# An antibody Fv against a neurobeachin homolog's PH domain

The starting design is an antibody Fv with no reliably predicted placement on its target, the BEACH-type PH domain of a putative neurobeachin homolog from Caenorhabditis briggsae.

Starting design: VH: QVQLVQSGAEVKKPGASVKVSCKAFGYDFTSYDMHWVRQAPGQGLEWVGWISPGNGKTNYAQKFQGRVTMTRDTSISTAYMELSRLRSDDTAVYYCARFNKHSYSFNIWGQGTMVTVSS VL: DIQMTQSPSSVSASVGDRVTIACRASESVSSYLNWYQQRPGKAPQLLIYAAAILRSGVPSRFSGSGSGTDFTLTINSLQPEDFATYYCQQQSPSSSTFGGGTKLEIK

Target: PSSQSACFSTAAKLIVPGVVVPGTLSVTASDLFFDANESDPNYKKQCAQVLRYCEALHARWNLQEIRAIFLRRYLLQNTALEMFLASRTAIMFAFDSEDTVRKVVYQLP

Structure prediction before any mutation:
């Protein structure tokens, strides 16, 4: 049987000041990907300057760059993660449920 | 809203040149390389090359070296592909596609431009 | 240049079937292998990137696997809209190569 690259993907919202960007968060053996859903109506309605900013946040991170992970509340529910990176930046994602958050954390070192 | 819109179909004679345009909407044109891919009738996809719209740098597949020129006009968010010394086997649909360097994939494609080369 | 070999070149299947399409690279491409779906008369559409990551909006009946030189696309429980041609693609910083395609036809 062939060797398979394991991958966990889930719907996620990237939380930045003033805007919530819908997309997909994917965790592989070595990397974290966030891919904004450019077809989503909430993404499409953003102005060009916001889209440019979001494109700069559109990224791949090596899992070894993650220095700390904190469970966070989003809209008064425990459905978000904040990740602090080696680059001294932080990123925050919100998810559909606390169960999804637990699944994501299980994939991370 | 994010889309690529290409120029219309072209009919050319052997030996002529054709220039296909690809206009980008809904994203920062200079932030993504633009690739060109062609498909002869009933055949598979064939990569032609790319242009970086920010600096105009290009890279062409060896098969097309010397016959293809890719350019862009950043003021109108438009990429161009020109193919010279056309032959009948250049008959194909020519697509532009936006390259995402983080996923190494073409996530947005133009609708295609049919170029027919016949005597 | 890297060669990409797809097999089979065509396959006939019924709605509800499971189909597996193979793609082999002539040298290692790591996990940066993509799959595209092309319906007749339409532009290709990205289906899977990085060997196994489904593009947003792609049904979960699609899956990709593999690494290095050998990759597969699997479609579980085929639907009428899945009858199309499928292409694998490797992408490096300097070049791009597509497989020859696999036409999936209704039996």
């Amino acid at each position: 049987p062939s060797s398979q690259s394991a991958c966990f993907s889930t719907a996620a919202k990237l939380i930045v000041p003033g805007v919530v960007v819908p997309g997909t968060l994917s965790v592989t053996a070595s990397d974290l990907f966030f891919d904004a859903n450019e077809s989503d109506p909430n993404y499409k309605k953003q102005c060009a300057q916001v889209l440019r900013y979001c494109e700069a946040l559109h990224a791949r991170w090596n899992l070894q760059e993650i220095r700390a992970i904190f469970l966070r509340r989003y809209l008064l529910q425990n459905t978000a993660l904040e990740m602090f990176l080696a680059s001294r930046t932080a990123i925050m994602f919100a998810f559909d449920s606390e169960d999804t958050v637990r699944k994501v954390v299980y994939q991370l070192p | 809203q994010v889309q690529l819109v290409q120029s219309g179909a072209e009919v050319k004679k052997p030996g002529a040149s054709v220039k296909v345009s690809c206009k980008a909407f809904g994203y920062d044109f200079t932030s993504y390389d633009m690739h060109w891919v062609r498909q002869a009738p009933g055949q598979g996809l064939e990569w032609v090359g790319w242009i970086s719209p920010g600096n105009g740098k290009t890279n062409y597949a060896q098969k097309f070296q010397g016959r293809v020129t890719m350019t862009r006009d950043t003021s109108i968010s438009t990429a161009y592909m020109e193919l010279s010394r056309l032959r009948s086997d250049d008959t194909a649909v020519y697509y532009c596609a936006r390259f995402n360097k983080h996923s190494y994939s073409f996530n947005i494609w133009g609708q295609g431009t049919m170029v027919t080369v016949s005597s | 240049d890297i060669q990409m070999t797809q097999s089979p070149s065509s396959v006939s299947a019924s709605v509800g079937d499971r189909v597996t399409i193979a793609c082999r690279a002539s040298e290692s491409v790591s996990s940066y292998l993509n799959w595209y779906q092309q319906r007749p008369g339409k532009a290709p559409q990205l289906l899977i990137y990085a060997a196994a990551i489904l593009r947003s909006g792609v049904p979960s009946r699609f899956s990709g696997s593999g690494s290095g030189t050998d990759f597969t696309l699997t479609i579980n429980s085929l639907q009428p809209e899945d009858f199309a041609t499928y292409y694998c693609q490797q992408q490096s910083p300097s070049s791009s190569t597509f497989g020859g395609g696999t036409k999936l036809e209704i039996k």

All structures and binding changes here are computed, not measured. Binder residues carry VH or VL and are numbered sequentially along each chain; unprefixed residues are the target's. Each trial modifies the template, the best design so far.

## VH R98N + VL A52E + VL I53T

Problem: How would a binder carrying these mutations fare?

Solution: Likely worse than the template, which stays. Neither design settles into a dependable pose, so contacts cannot explain the drop.

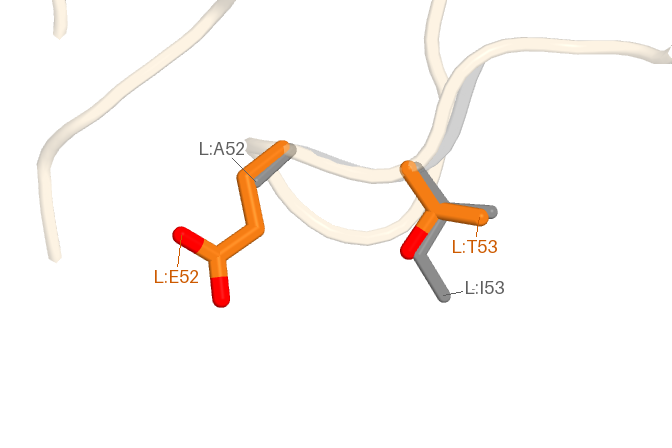
VL I53T + VL A52E, old binder overlaid on the new pose, with old side chains gray, new ones orange and target residues, elsewhere blue, too distant to draw. The close-ups each come from a single predicted structure, whose polar contacts are dashed; the text goes by what most predictions agree on, which may be fewer bonds.

## VH Y27N + VL A52H + VL I53W

Problem: In which direction do these mutations push binding?

Solution: Downward, by prediction, and they are discarded. With CDR-H1 and CDR-L2 changed together and the placement still uncertain, no single mutation can be blamed.

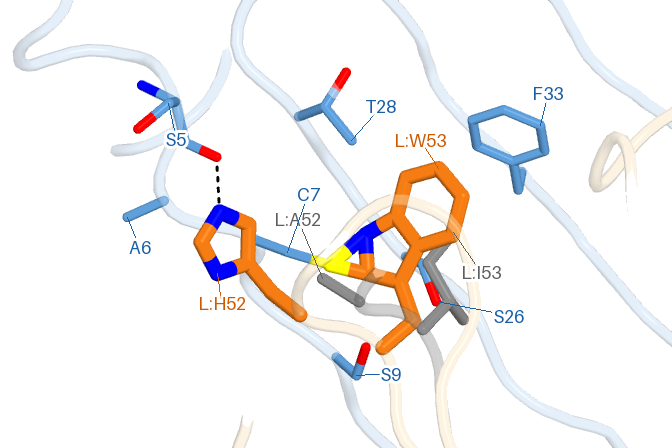
VL I53W + VL A52H near target C7, S26, T28 and F33.

## VH D28F

Problem: Does VH D28F make the binder stickier?

Solution: Yes, it is predicted stickier and becomes the template. A credible pose emerges, with this CDR-H1 phenylalanine against R52 on a target helix. Aspartate might seem arginine's natural partner, but this spot apparently prefers nonpolar bulk.

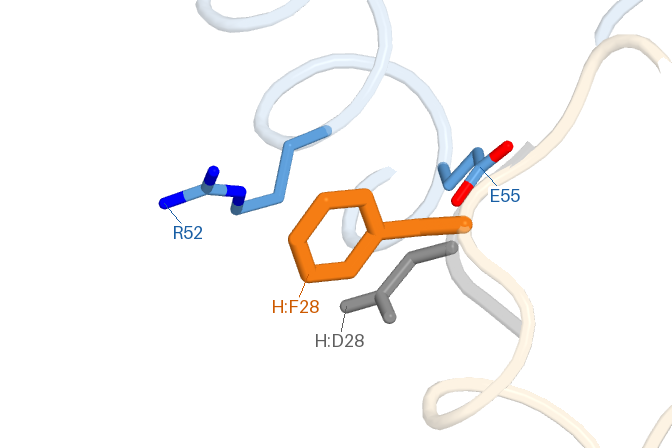
VH D28F beside target R52 and E55.

## VH K57E + VH H102N + VL A52V

Problem: How would this trio compare with the template?

Solution: Likely better, and all three carry forward. In CDR-L2, alanine only grazes C7, whereas the larger valine rests against C7 and T28. In CDR-H3, VH N102 keeps histidine's contact with A59 but loses H58. VH position 57 makes no lasting contact either way.

The pose shifts: VH F28 reaches A48, VH Y32 hydrogen-bonds to E38, and VL Y32 meets R60. The credit cannot be divided among the mutations.

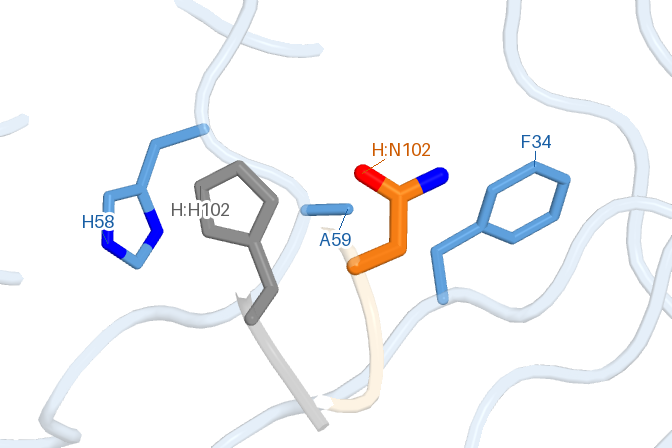
VH H102N with target F34, H58 and A59.

## VH F28L + VH T30S + VH K101R

Problem: Which way do these mutations move binding?

Solution: Predicted binding stays about level, and the template stands. Leucine covers A48 and L51, as phenylalanine does, and adds R52 and E55. Serine loses threonine's hydrogen bond to R52, while VH position 101 brushes A56 instead of E55.

Elsewhere, VL R55 gains a salt bridge with D35, VH N102 bonds to the H58 backbone, and VH Y32 releases E38. Gains and losses may cancel.

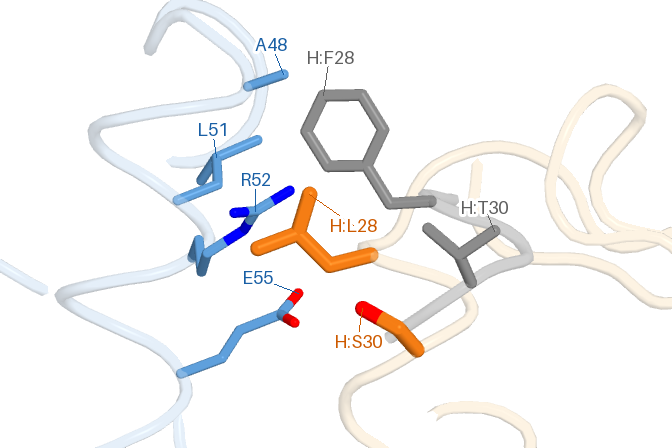
VH F28L + VH T30S near target A48, L51, R52 and E55.

## VL I53M

Problem: Does VL I53M tighten the binder's hold?

Solution: No, the modelled hold is far weaker, so isoleucine stays. It nestles against S26, T28 and F33, whereas with methionine the binder has no trustworthy pose. The patch may suit a compact, branched side chain better than a long, flexible one.

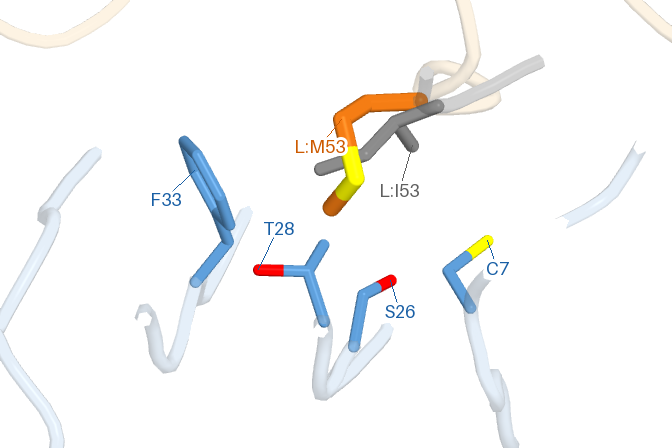
VL I53M with target C7, S26, T28 and F33.

## VH R98K

Problem: Were the binder to carry VH R98K, how would it fare?

Solution: Likely far worse, so arginine stays. This CDR-H3 residue forms a salt bridge with E38, and lysine leaves the docking uncertain despite keeping the charge. Arginine's reach and its forked, hydrogen-bonding tip probably matter.

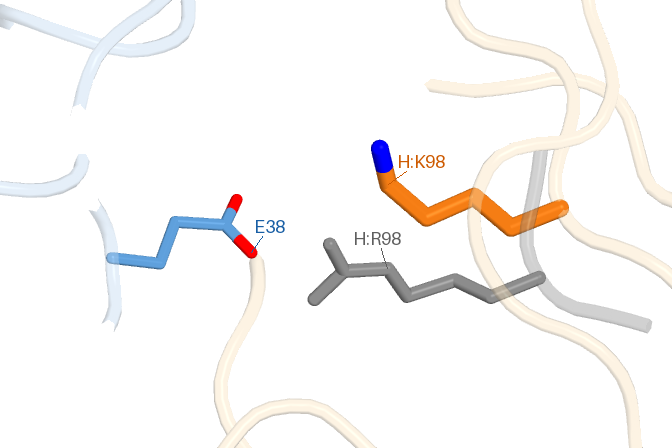
VH R98K with target E38.

## VL S31W + VL Y32E + VL I53S

Problem: Where do these mutations take binding?

Solution: Slightly downward in the prediction, and none is kept. In CDR-L1, tryptophan trades serine's hydrogen bond to R60 for packing against F33 and R60. Glutamate loses tyrosine's contact with R60 despite its complementary charge. VL S53 merely skims the patch isoleucine fills.

The binder shifts, gaining contacts with H58 while losing those of VH F28 with A48, VH Y32 with E38 and VL V52 with T28. The new contacts may cushion the loss.

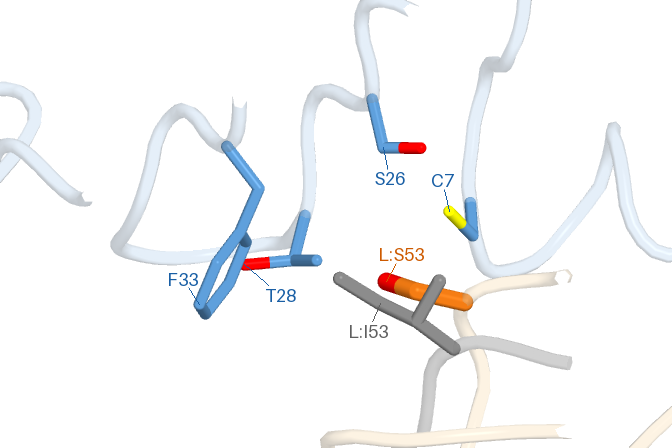
VL I53S with target C7, S26, T28 and F33.

## VH Y32F

Problem: Is the binder stickier with VH Y32F?

Solution: No, it is predicted about equally sticky, and tyrosine stays. Removing the hydroxyl costs the hydrogen bond to E38, but the ring still lies against E55. VH S31 also reaches E55, and VH N102 engages H58. That hydrogen bond therefore seems replaceable.

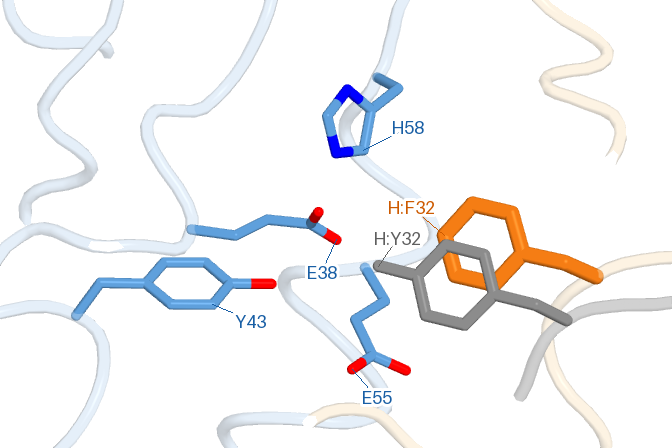
VH Y32F among target E38, Y43, E55 and H58.

## VH R98H

Problem: How would VH R98H do against the template?

Solution: Likely far worse, and it is dropped. The well-defined pose disappears, and with it the salt bridge to E38. Histidine is shorter and mostly uncharged, so this result, like lysine's, suggests a specific need for arginine.

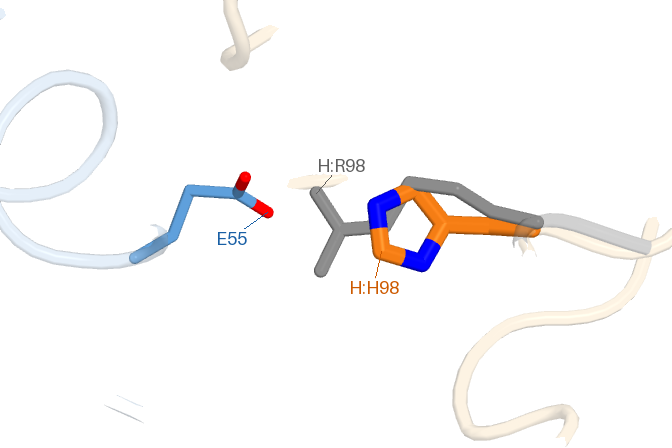
VH R98H with target E55, old binder overlaid on the new pose.

## VL I53Y

Problem: In which direction does VL I53Y push binding?

Solution: Steeply downward, as computed, so isoleucine remains. Its fit against S26, T28 and F33 gives way to an unresolved placement. Tyrosine, like methionine, may extend too far for this site.

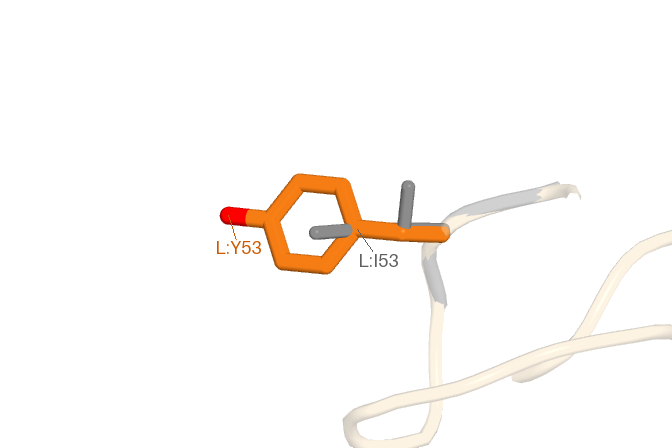
VL I53Y, old binder overlaid on the new pose, with no target residue near enough to draw.

## VH M34I

Problem: Does VH M34I make the binder stickier?

Solution: No, expected binding is about the same, and the template stands. Neither side chain holds the target, yet the pose moves. VH S31 hydrogen-bonds to R52, and VH Y104 and the VH N102 backbone engage R60. Perhaps offsetting this, VH F28 leaves A48 and VH Y32 loses its bond to E38.

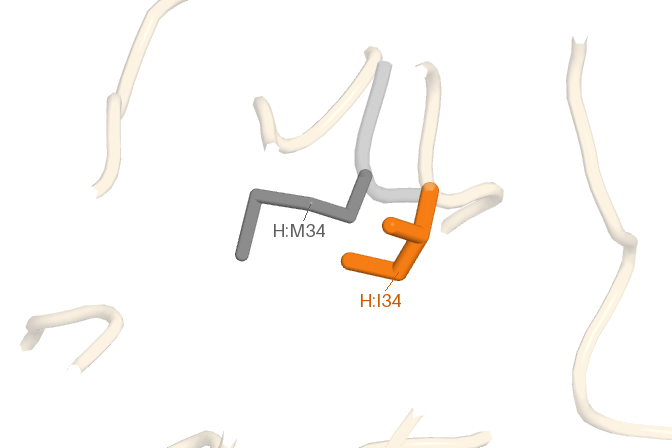
VH M34I, with no target residue close enough to show.

## VL V52M

Problem: How would the binder fare with VL V52M?

Solution: Likely better, making it the new template. Methionine keeps valine's contact with C7 but gives up T28. Meanwhile, VH Y32 switches its hydrogen bond from E38 to H58, and both it and VH N102 press against that histidine. The benefit may come from this adjustment across the interface.

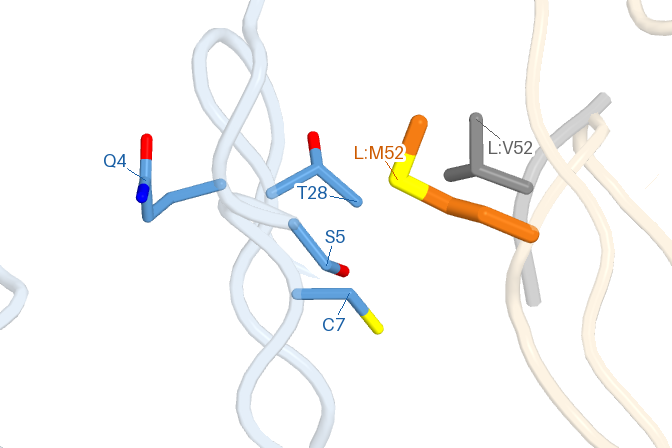
VL V52M with target Q4, S5, C7 and T28.

## VH M34I alongside VL M52

Problem: Which way does VH M34I push binding on this template?

Solution: Downward, by prediction, so it is left out. Again neither side chain steadily touches the target. VL S56 gains T24 and N37, and the VH N102 backbone bonds to R60, but VH Y32 loses its bond to H58 and VL I53 leaves C7. A previously neutral mutation can apparently become costly once other contacts change.

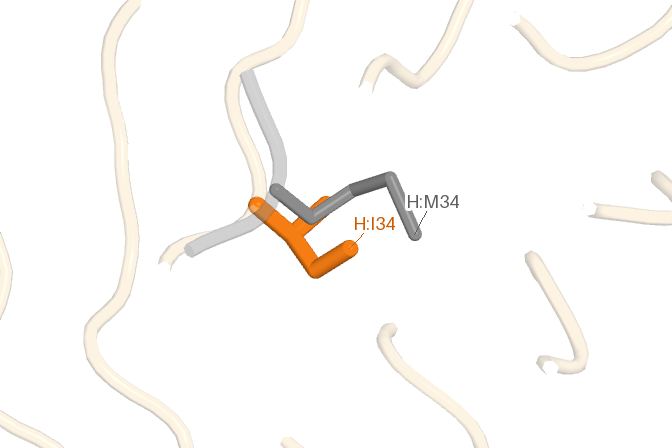
VH M34I, with no target residue within drawing range.

## VH F99L

Problem: Does VH F99L give a stickier binder?

Solution: Yes, it is modelled as stickier and joins the template. Neither residue at this CDR-H3 position has a persistent target partner, so contacts do not explain the gain. Leucine might help the loop position neighbouring VH R98.

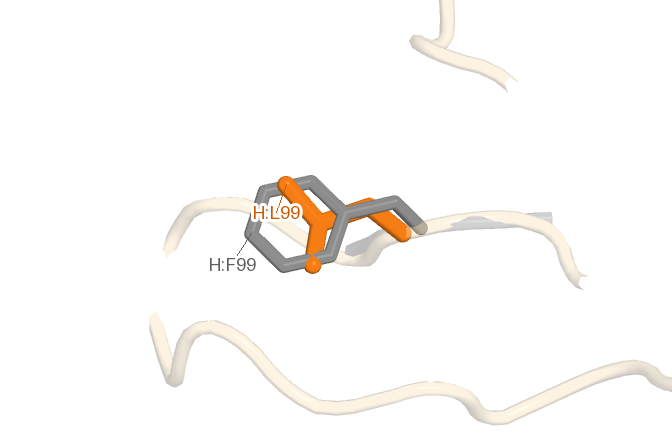
VH F99L, with no target residue near enough to appear.

## VH G56D + VL M52V + VL S96G

Problem: How would this combination compare with the template?

Solution: Likely better, and all three are kept. The restored valine touches T28 as well as C7, while the CDR-H2 and CDR-L3 positions make no stable contact before or after. Since methionine alone beats valine on an earlier template, the other mutations may help indirectly, but none is isolated here.

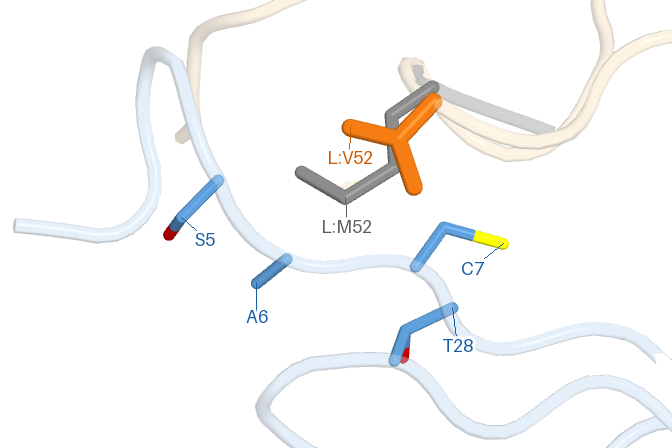
VL M52V with target S5, A6, C7 and T28.

## The accumulated mutations

The best design carries VH D28F + VH G56D + VH K57E + VH F99L + VH H102N + VL A52V + VL S96G. It has a confidently modelled interface and is predicted to bind far better than the start.

Final design: VH: QVQLVQSGAEVKKPGASVKVSCKAFGYFFTSYDMHWVRQAPGQGLEWVGWISPGNDETNYAQKFQGRVTMTRDTSISTAYMELSRLRSDDTAVYYCARLNKNSYSFNIWGQGTMVTVSS VL: DIQMTQSPSSVSASVGDRVTIACRASESVSSYLNWYQQRPGKAPQLLIYAAVILRSGVPSRFSGSGSGTDFTLTINSLQPEDFATYYCQQQSPSSGTFGGGTKLEIK

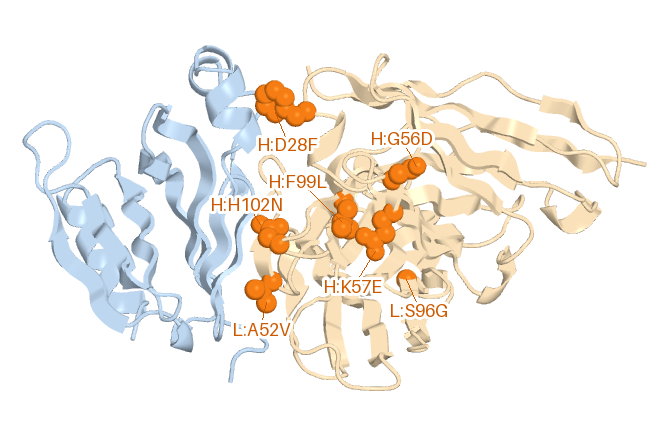
The whole final complex, target pale blue and binder pale orange, with side chains that differ from the start as orange spheres.

## What does this target want from a binder?

The predictions favor arginine at VH 98 to pair with E38, and isoleucine at VL 53 to fit against C7, S26, T28 and F33. They also favor a sizeable hydrophobic residue at VH 28 against helical A48, L51 and R52: phenylalanine, or possibly leucine. At VL 52, valine or methionine covers C7, and the preference may depend on the rest of the binder.

Polar side chains complete the modelled interface. VH N102 hydrogen-bonds to D35 and the backbones of F34 and A59. VH Y32, VL Y32 and framework VL Y49 combine packing with hydrogen bonds to H58, R60 and D35, respectively.

The predictions argue most strongly against lysine or histidine at VH 98 and methionine or tyrosine at VL 53, where matching charge or hydrophobicity is not enough. Away from direct contact, they prefer leucine to phenylalanine at VH 99 and give no reason to replace VH M34 with isoleucine.